User: The target is the RNA polymerase sigma-70 region 2 domain-containing protein from bacterium HR14.

Target sequence: MDIGVELLETLERLFERAKRICLKKGLNEQDAEDCAAEVRLHLLLHLQRGGLISYAYFLHVLRGCLADFWNSQLPTVPLEVADLCGGGSHSPSWN

Starting minibinder: SDPNVNIRILAAAAANVPPGERAYMRDKLAQARGQRDLLRRFANNDPDADDEERAEQRASLREVERDLARFERGLREQGVIP

Here is the predicted structure of the unmutated complex.
């Protein structure tokens, strides 16, 4: 089965779709492009290992990349600080 | 281009499966079934999707179900699966 050209075109369309979705979710232009590039890289590596891509796999990868982006934006609160606050029974906001 | 193009191409290829490709086709069927199952989970519950994304998930699921059914039917006709 030779689907190399069609798959490469699909990867470029999925890059653009990932970027559009990232922009809708509030990422700026540069962050959306970086996230979409990460998605494209994951898909390419999956294909190189003989894996099958689909819309579902694309969504799975995209959700992971978005989660990683959002985690990098969260304030980091050390666990020992949370323990001190937990003694008062009030959880700090992690979001 | 269609993000499910792999499955559509496999479904077309199932019309004539060379003997040396039977194990390959069984492996790809297992992968395609897994991808369909994952898409069902998104289409049934994706709280991060907006209405446009949900509509796209449902449309994609309908296409994948059609192509997967064709793939299975082709492989059965070729004797690759029972």
């Amino acid at each position: 089965m030779d689907i190399g050209v069609e798959l490469l075109e699909t990867l470029e369309r999925l890059f653009e779709r990932a970027k559009r979705i990232c922009l809708k979710k509030g990422l700026n232009e540069q962050d959306a492009e970086d996230c979409a590039a990460e998605v494209r890289l994951h898909l390419l590596l999956h294909l190189q290992r003989g894996g099958l891509i689909s819309y579902a796999y694309f969504l799975h990868v995209l959700r992971g990349c978005l989660a990683d982006f959002w985690n990098s934006q969260l304030p980091t609160v050390p666990l020992e600080v949370a323990d001190l606050c937990g003694g008062g029974s009030h959880s700090p906001s992690w979001n | 281009s269609d993000p499910n193009v792999n499955i559509r191409i496999l479904a077309a290829a199932a019309a004539n499966v060379p003997p040396g490709e039977r194990a390959y086709m069984r492996d790809k069927l297992a992968q395609a079934r897994g991808q369909r199952d994952l898409l069902r989970r998104f289409a049934n519950n994706d709280p991060d999707a907006d209405d446009e994304e949900r509509a796209e998930q449902r449309a994609s699921l309908r296409e994948v179900e059609r192509d997967l059914a064709r793939f299975e039917r082709g492989l059965r006709e070729q004797g690759v699966i029972p």

Advisor: All structures and binding effects here are computed predictions, not experimental measurements.

User: What does L to K at position 38, in the binder's second helix, do?

Advisor: Predicted affinity decreases. L38 rests against target A56, whereas lysine meets target W94. Binder L39 gains contact with target Y55, but binder Q31 loses a hydrogen bond and E53 a salt bridge. Those losses may explain the drop.

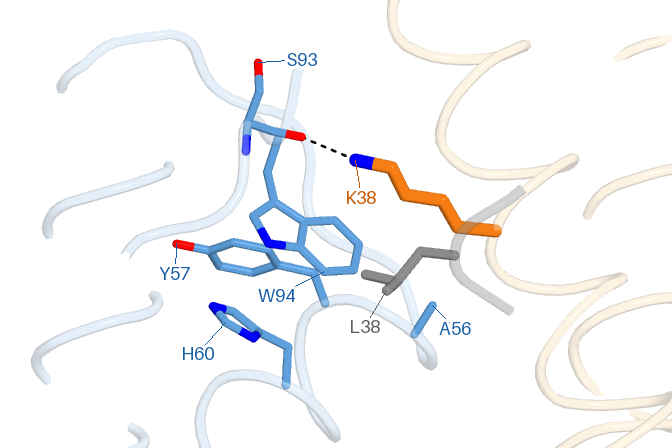
L to K at 38 near target A56 and W94, with the old side chain gray, the new orange and target residues blue. Only one of the repeated predictions is pictured each time, with dashes for its possible hydrogen bonds; only those that persist from model to model count as bonds in the text.

User: And E to M at 53, in the third helix?

Advisor: The calculation disfavors it. Glutamate forms a salt bridge with target K24, while uncharged methionine only grazes target R17, Y55 and L59. This basic patch seems to prefer an acid.

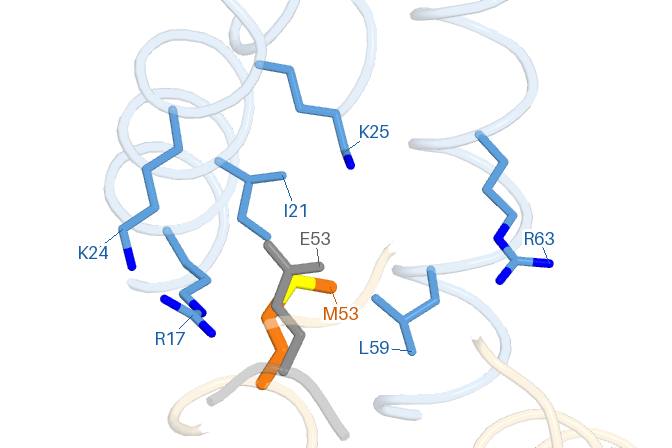
E to M at 53, with target R17, K24 and L59.

User: What about Q to N at 57 with S to A at 60, in the same helix?

Advisor: Predicted affinity falls. The shorter asparagine hardly reaches target Y55 and L59, which glutamine lies against, though alanine preserves position 60's contact with Y55. Binder Q35, E53 and E56 also lose interactions. Neither mutation can be blamed alone.

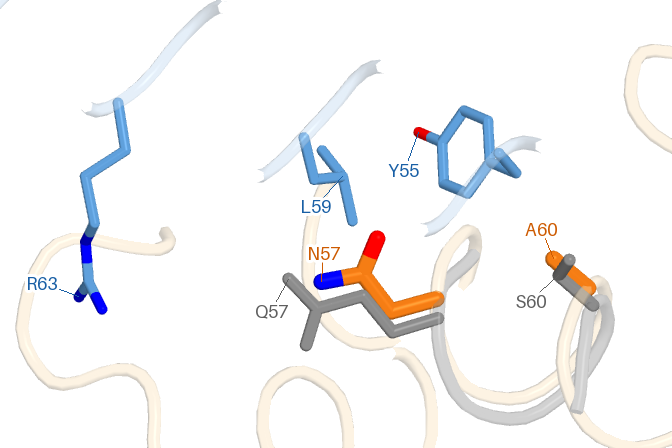
Q to N at 57 and S to A at 60, beside target Y55 and L59.

User: Next, Q to N at 35, in helix two, with E to Y at 56, in helix three?

Advisor: This mutant is favored by the calculation and becomes the parent. N35 keeps the hydrogen bond to target S54 but loses those to the backbone of L52 and Y57. Y56 lies against target R17 and Y55 without glutamate's salt bridge and hydrogen bond. Binder E52 and E53 now pair with R17, perhaps compensating, and E53 bonds to Y55 while releasing target K24.

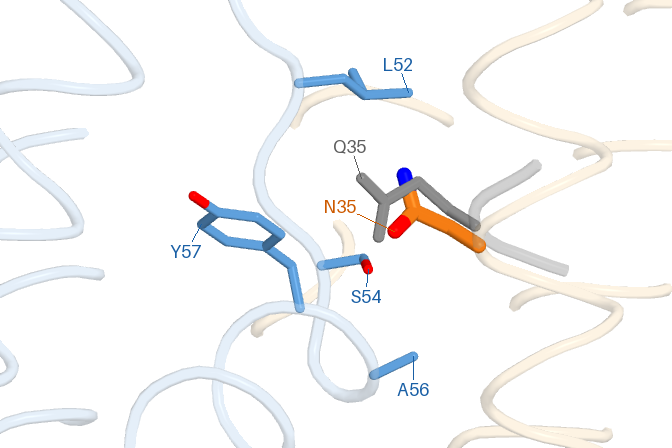
Q to N at 35, with target L52, S54 and Y57.

User: How about L to Y at 39, in helix two, with E to A at 52, in helix three?

Advisor: Predicted affinity drops sharply, and no reliable binding arrangement emerges. In the parent, L39 contacts target Y55 and A56, and E52 pairs with target R17 and K24. Crowding by tyrosine, loss of the acid, or both could be responsible.

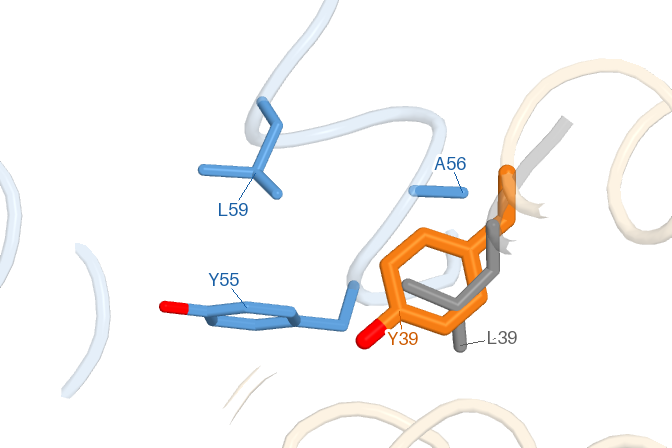
L to Y at 39, near target Y55 and A56.

User: Q to Y at 31, in helix two?

Advisor: It is disfavored by the calculation. Both side chains touch target L52, but only glutamine hydrogen-bonds to its backbone, a bond the ring apparently cannot make up for.

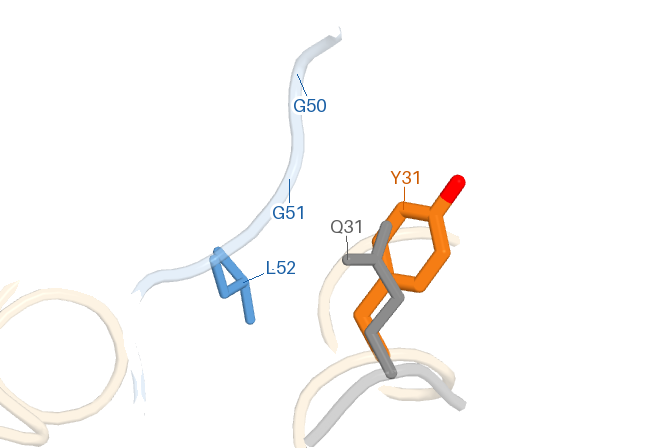
Q to Y at 31, beside target G50, G51 and L52.

User: What happens with V to E at 5, in helix one, and L to H at 38?

Advisor: Predicted affinity is essentially unchanged, so the parent stays. E5 retains valine's contacts with target E6 and L7 but not T10. H38 trades target A56 for W94, as lysine does, so that swap need not be costly. Elsewhere, gains and losses may cancel: binder S1 bonds to target T10, while binder R8 loses its salt bridge to target E6.

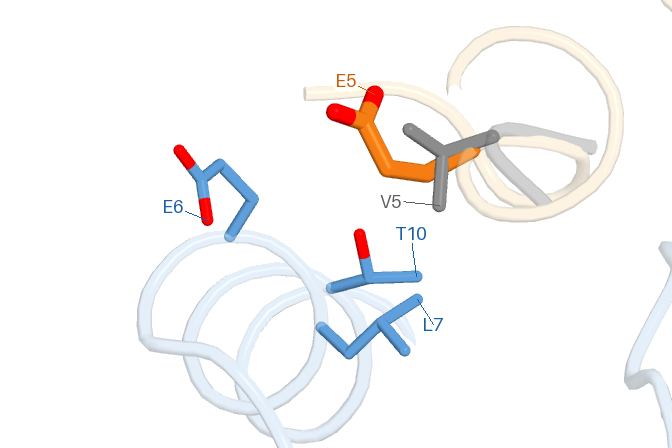
V to E at 5, with target E6, L7 and T10.

User: And S to W at 1, at the N-terminus, with E to L at 53?

Advisor: The calculation strongly disfavors the pair and cannot place the binder with confidence. The parent's S1 touches target R13, and its E53 makes a salt bridge to target R17 and a hydrogen bond to Y55. Leucine can make neither, echoing methionine here, but the bulky tryptophan may also contribute.

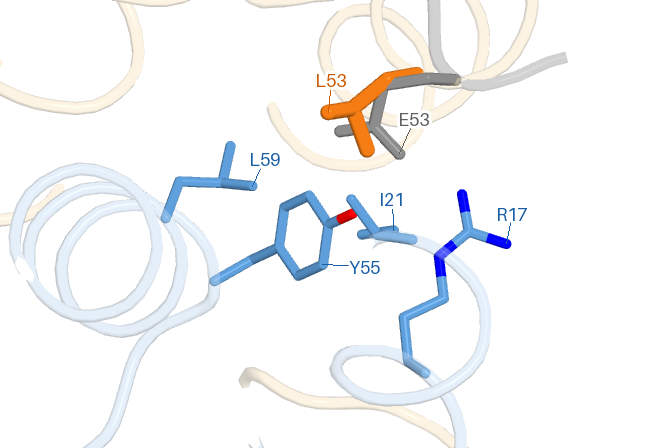
E to L at 53, near target R17, I21 and Y55.

User: A to M at 32, in helix two?

Advisor: The calculation is about neutral, and the mutation is not kept. Methionine, like alanine, only brushes target L52, so its extra length appears to add little.

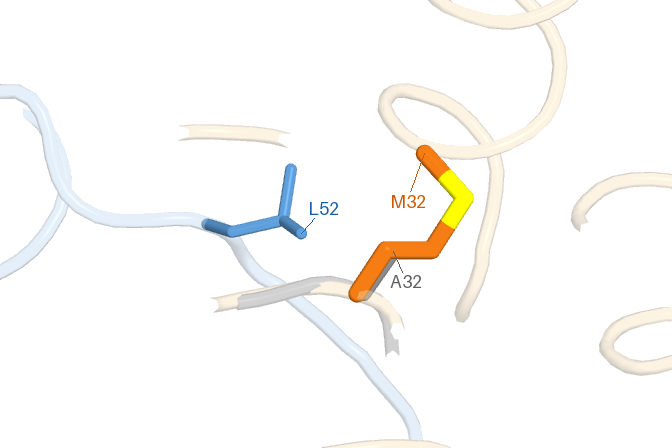
A to M at 32, next to target L52.

User: What about P to Y at 3, in the opening loop, with N to M at 6, in helix one?

Advisor: Predicted affinity increases, making this the new parent. Where proline touches target Y55, tyrosine also reaches R13 and L14. M6 gives up asparagine's hydrogen bond to the backbone of target I53 but nestles among L7, L47, L52 and I53. Covering more nonpolar surface plausibly helps, though the credit cannot be divided between the mutations.

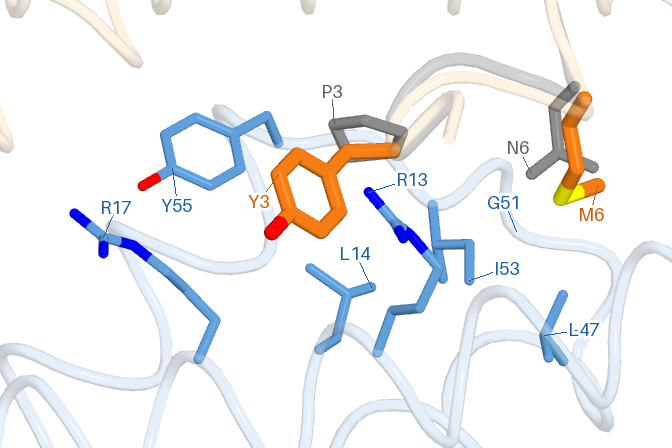
P to Y at 3 and N to M at 6, with target R13, L14, L47, I53 and Y55.

User: Then Y to R at 3, with D to R at 46, in the loop after helix two?

Advisor: A large decrease in predicted affinity follows, with no dependable model of the complex. The parent's Y3 sits against target R13, L14 and Y55, and D46 pairs with target R63. Both new arginines could therefore meet repelling positive charges.

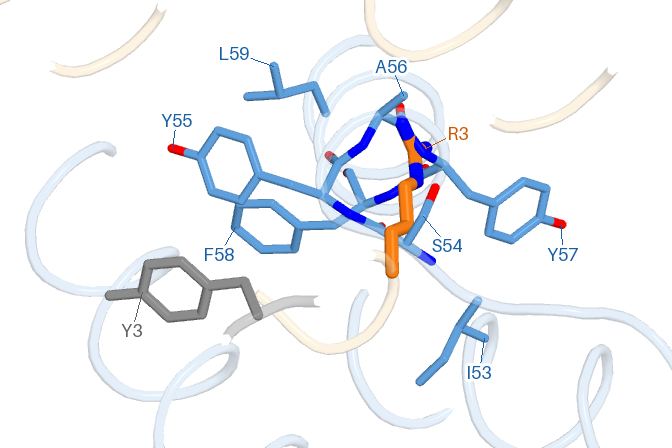
Y to R at 3, laid onto the parent's pose, near target I53, S54 and Y55.

User: N to Y at 35?

Advisor: This is heavily disfavored by the calculation, which leaves the binder's placement uncertain. N35 fits against target S54 and hydrogen-bonds to it. Since glutamine also makes that bond, the site probably suits an amide and lacks room for a ring.

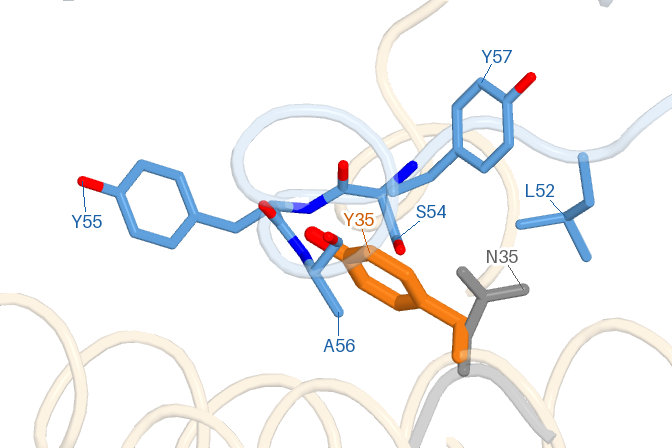
N to Y at 35, laid onto the parent's pose, near target S54 and Y57.

User: What does Y back to E at 56 do?

Advisor: Predicted affinity rises, and this mutant becomes the parent. Glutamate touches target R17 and Y55 as tyrosine does, without regaining its original salt bridge. Binder Y3 gains target R17 and F42 gains H60, while binder E53 leaves target R17 and Y55 for I21. An acid may suit the basic surroundings, but the contacts offer no clear explanation. The earlier gain may thus owe more to N35, although the background differs.

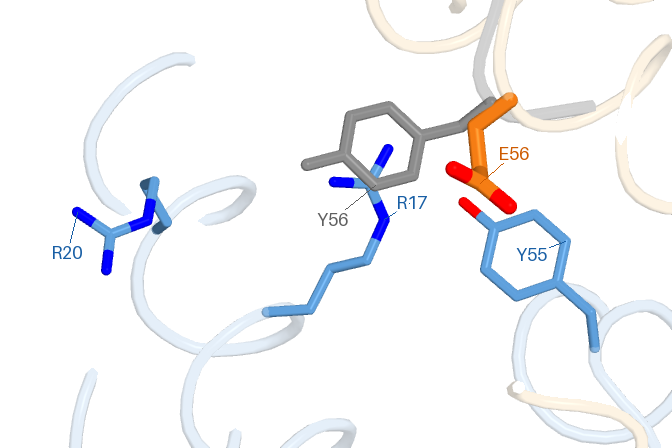
Y to E at 56, with target R17, R20 and Y55.

User: M to V at 6, with F to N at 42, in helix two?

Advisor: The calculation disfavors this combination. Valine scarcely reaches the hydrophobic cluster around target L7, L47, L52 and I53, and asparagine loses phenylalanine's close fit against target L59, H60 and R63. Both smaller side chains probably leave surface uncovered, and binder E53's renewed bonds to target R17 and Y55 do not offset the losses.

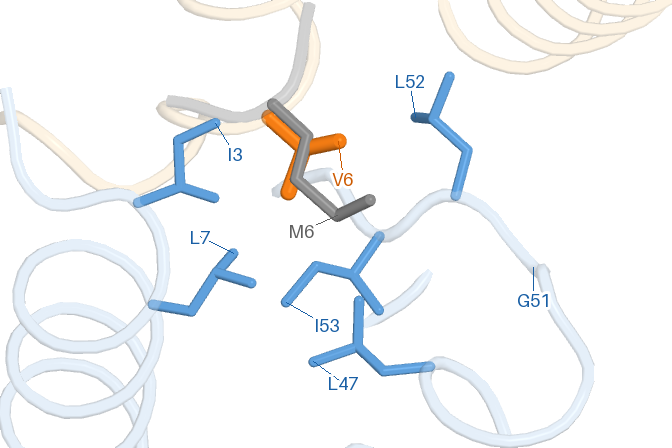
M to V at 6, among target L7, L47, L52 and I53.

User: And Y to M at 3, with E to R at 52?

Advisor: Predicted affinity falls steeply, and no trustworthy arrangement is found. The mutant removes the ring lying across target R13, L14, R17 and Y55, and reverses a charge that pairs with target R17 and K24. Either could be damaging.

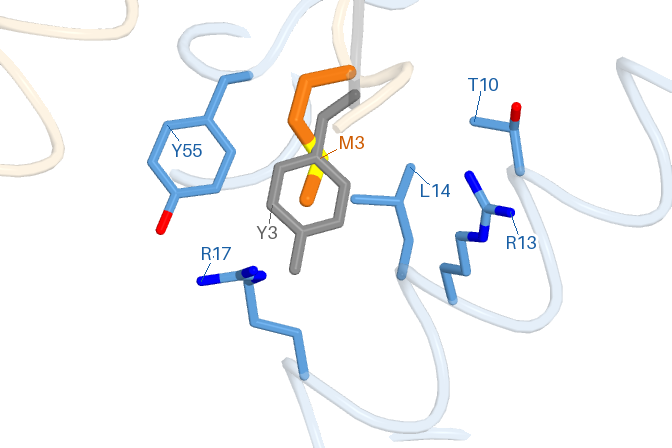
Y to M at 3, with target R13, L14, R17 and Y55.

User: Y to Q at 3, with L to Q at 10, in helix one?

Advisor: The pair is strongly disfavored by the calculation, with the binding mode unresolved. Besides losing the ring at 3, it replaces a leucine that contacts target M1 and L52. Polar amides are probably poor partners for these largely nonpolar surfaces.

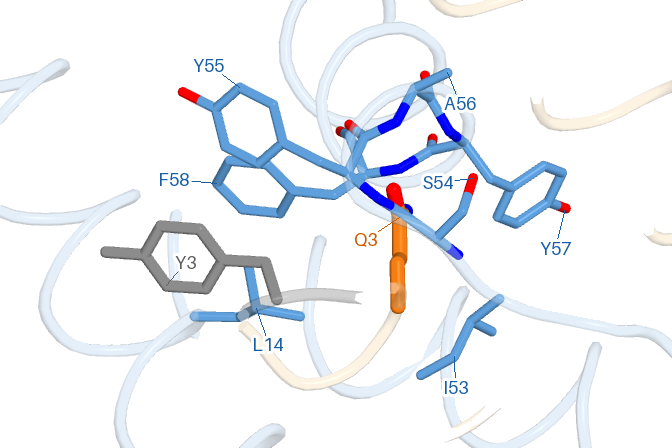
Y to Q at 3, laid onto the parent's pose, near target L14 and Y55.

User: Which design is best overall, and what does this target want?

Advisor: The best carries P to Y at 3, N to M at 6 and Q to N at 35, with glutamate restored at 56. Its predicted affinity is far higher than the start's, and its modelled interface is confident.

Final sequence: SDYNVMIRILAAAAANVPPGERAYMRDKLAQARGNRDLLRRFANNDPDADDEERAEQRASLREVERDLARFERGLREQGVIP

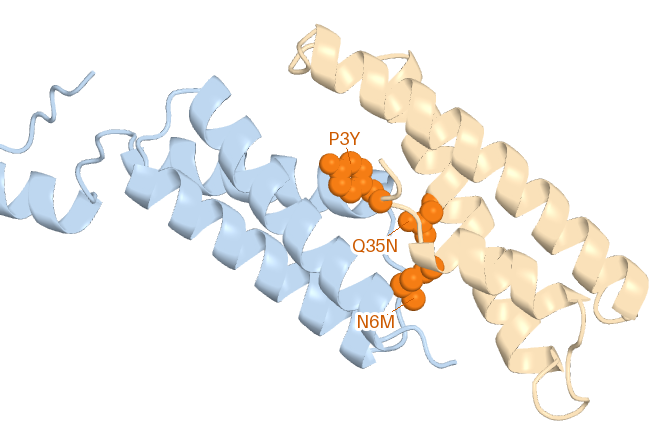
The final complex, with the target pale blue, the binder pale orange and side chains differing from the start as orange spheres.

The predictions favor an aromatic ring at binder position 3 against target R13, L14, R17 and Y55, a long hydrophobic side chain at 6 among target L7, L47, L52 and I53, and nonpolar residues at 10, 39 and 42. These preferences all come from paired mutations, so individual contributions remain uncertain.

They also favor amides at 31 and 35, hydrogen-bonding to the target's L52 backbone and S54, and acids at 46, 52, 53 and 56 facing target R17, K24 and R63. Single mutations support the choices at 31, 35, 53 and 56.

The calculations argue against tyrosine at 31 or 35, lysine at 38, shrinking 6 and 42 together, and neutralizing or reversing the acids that face the target's basic residues.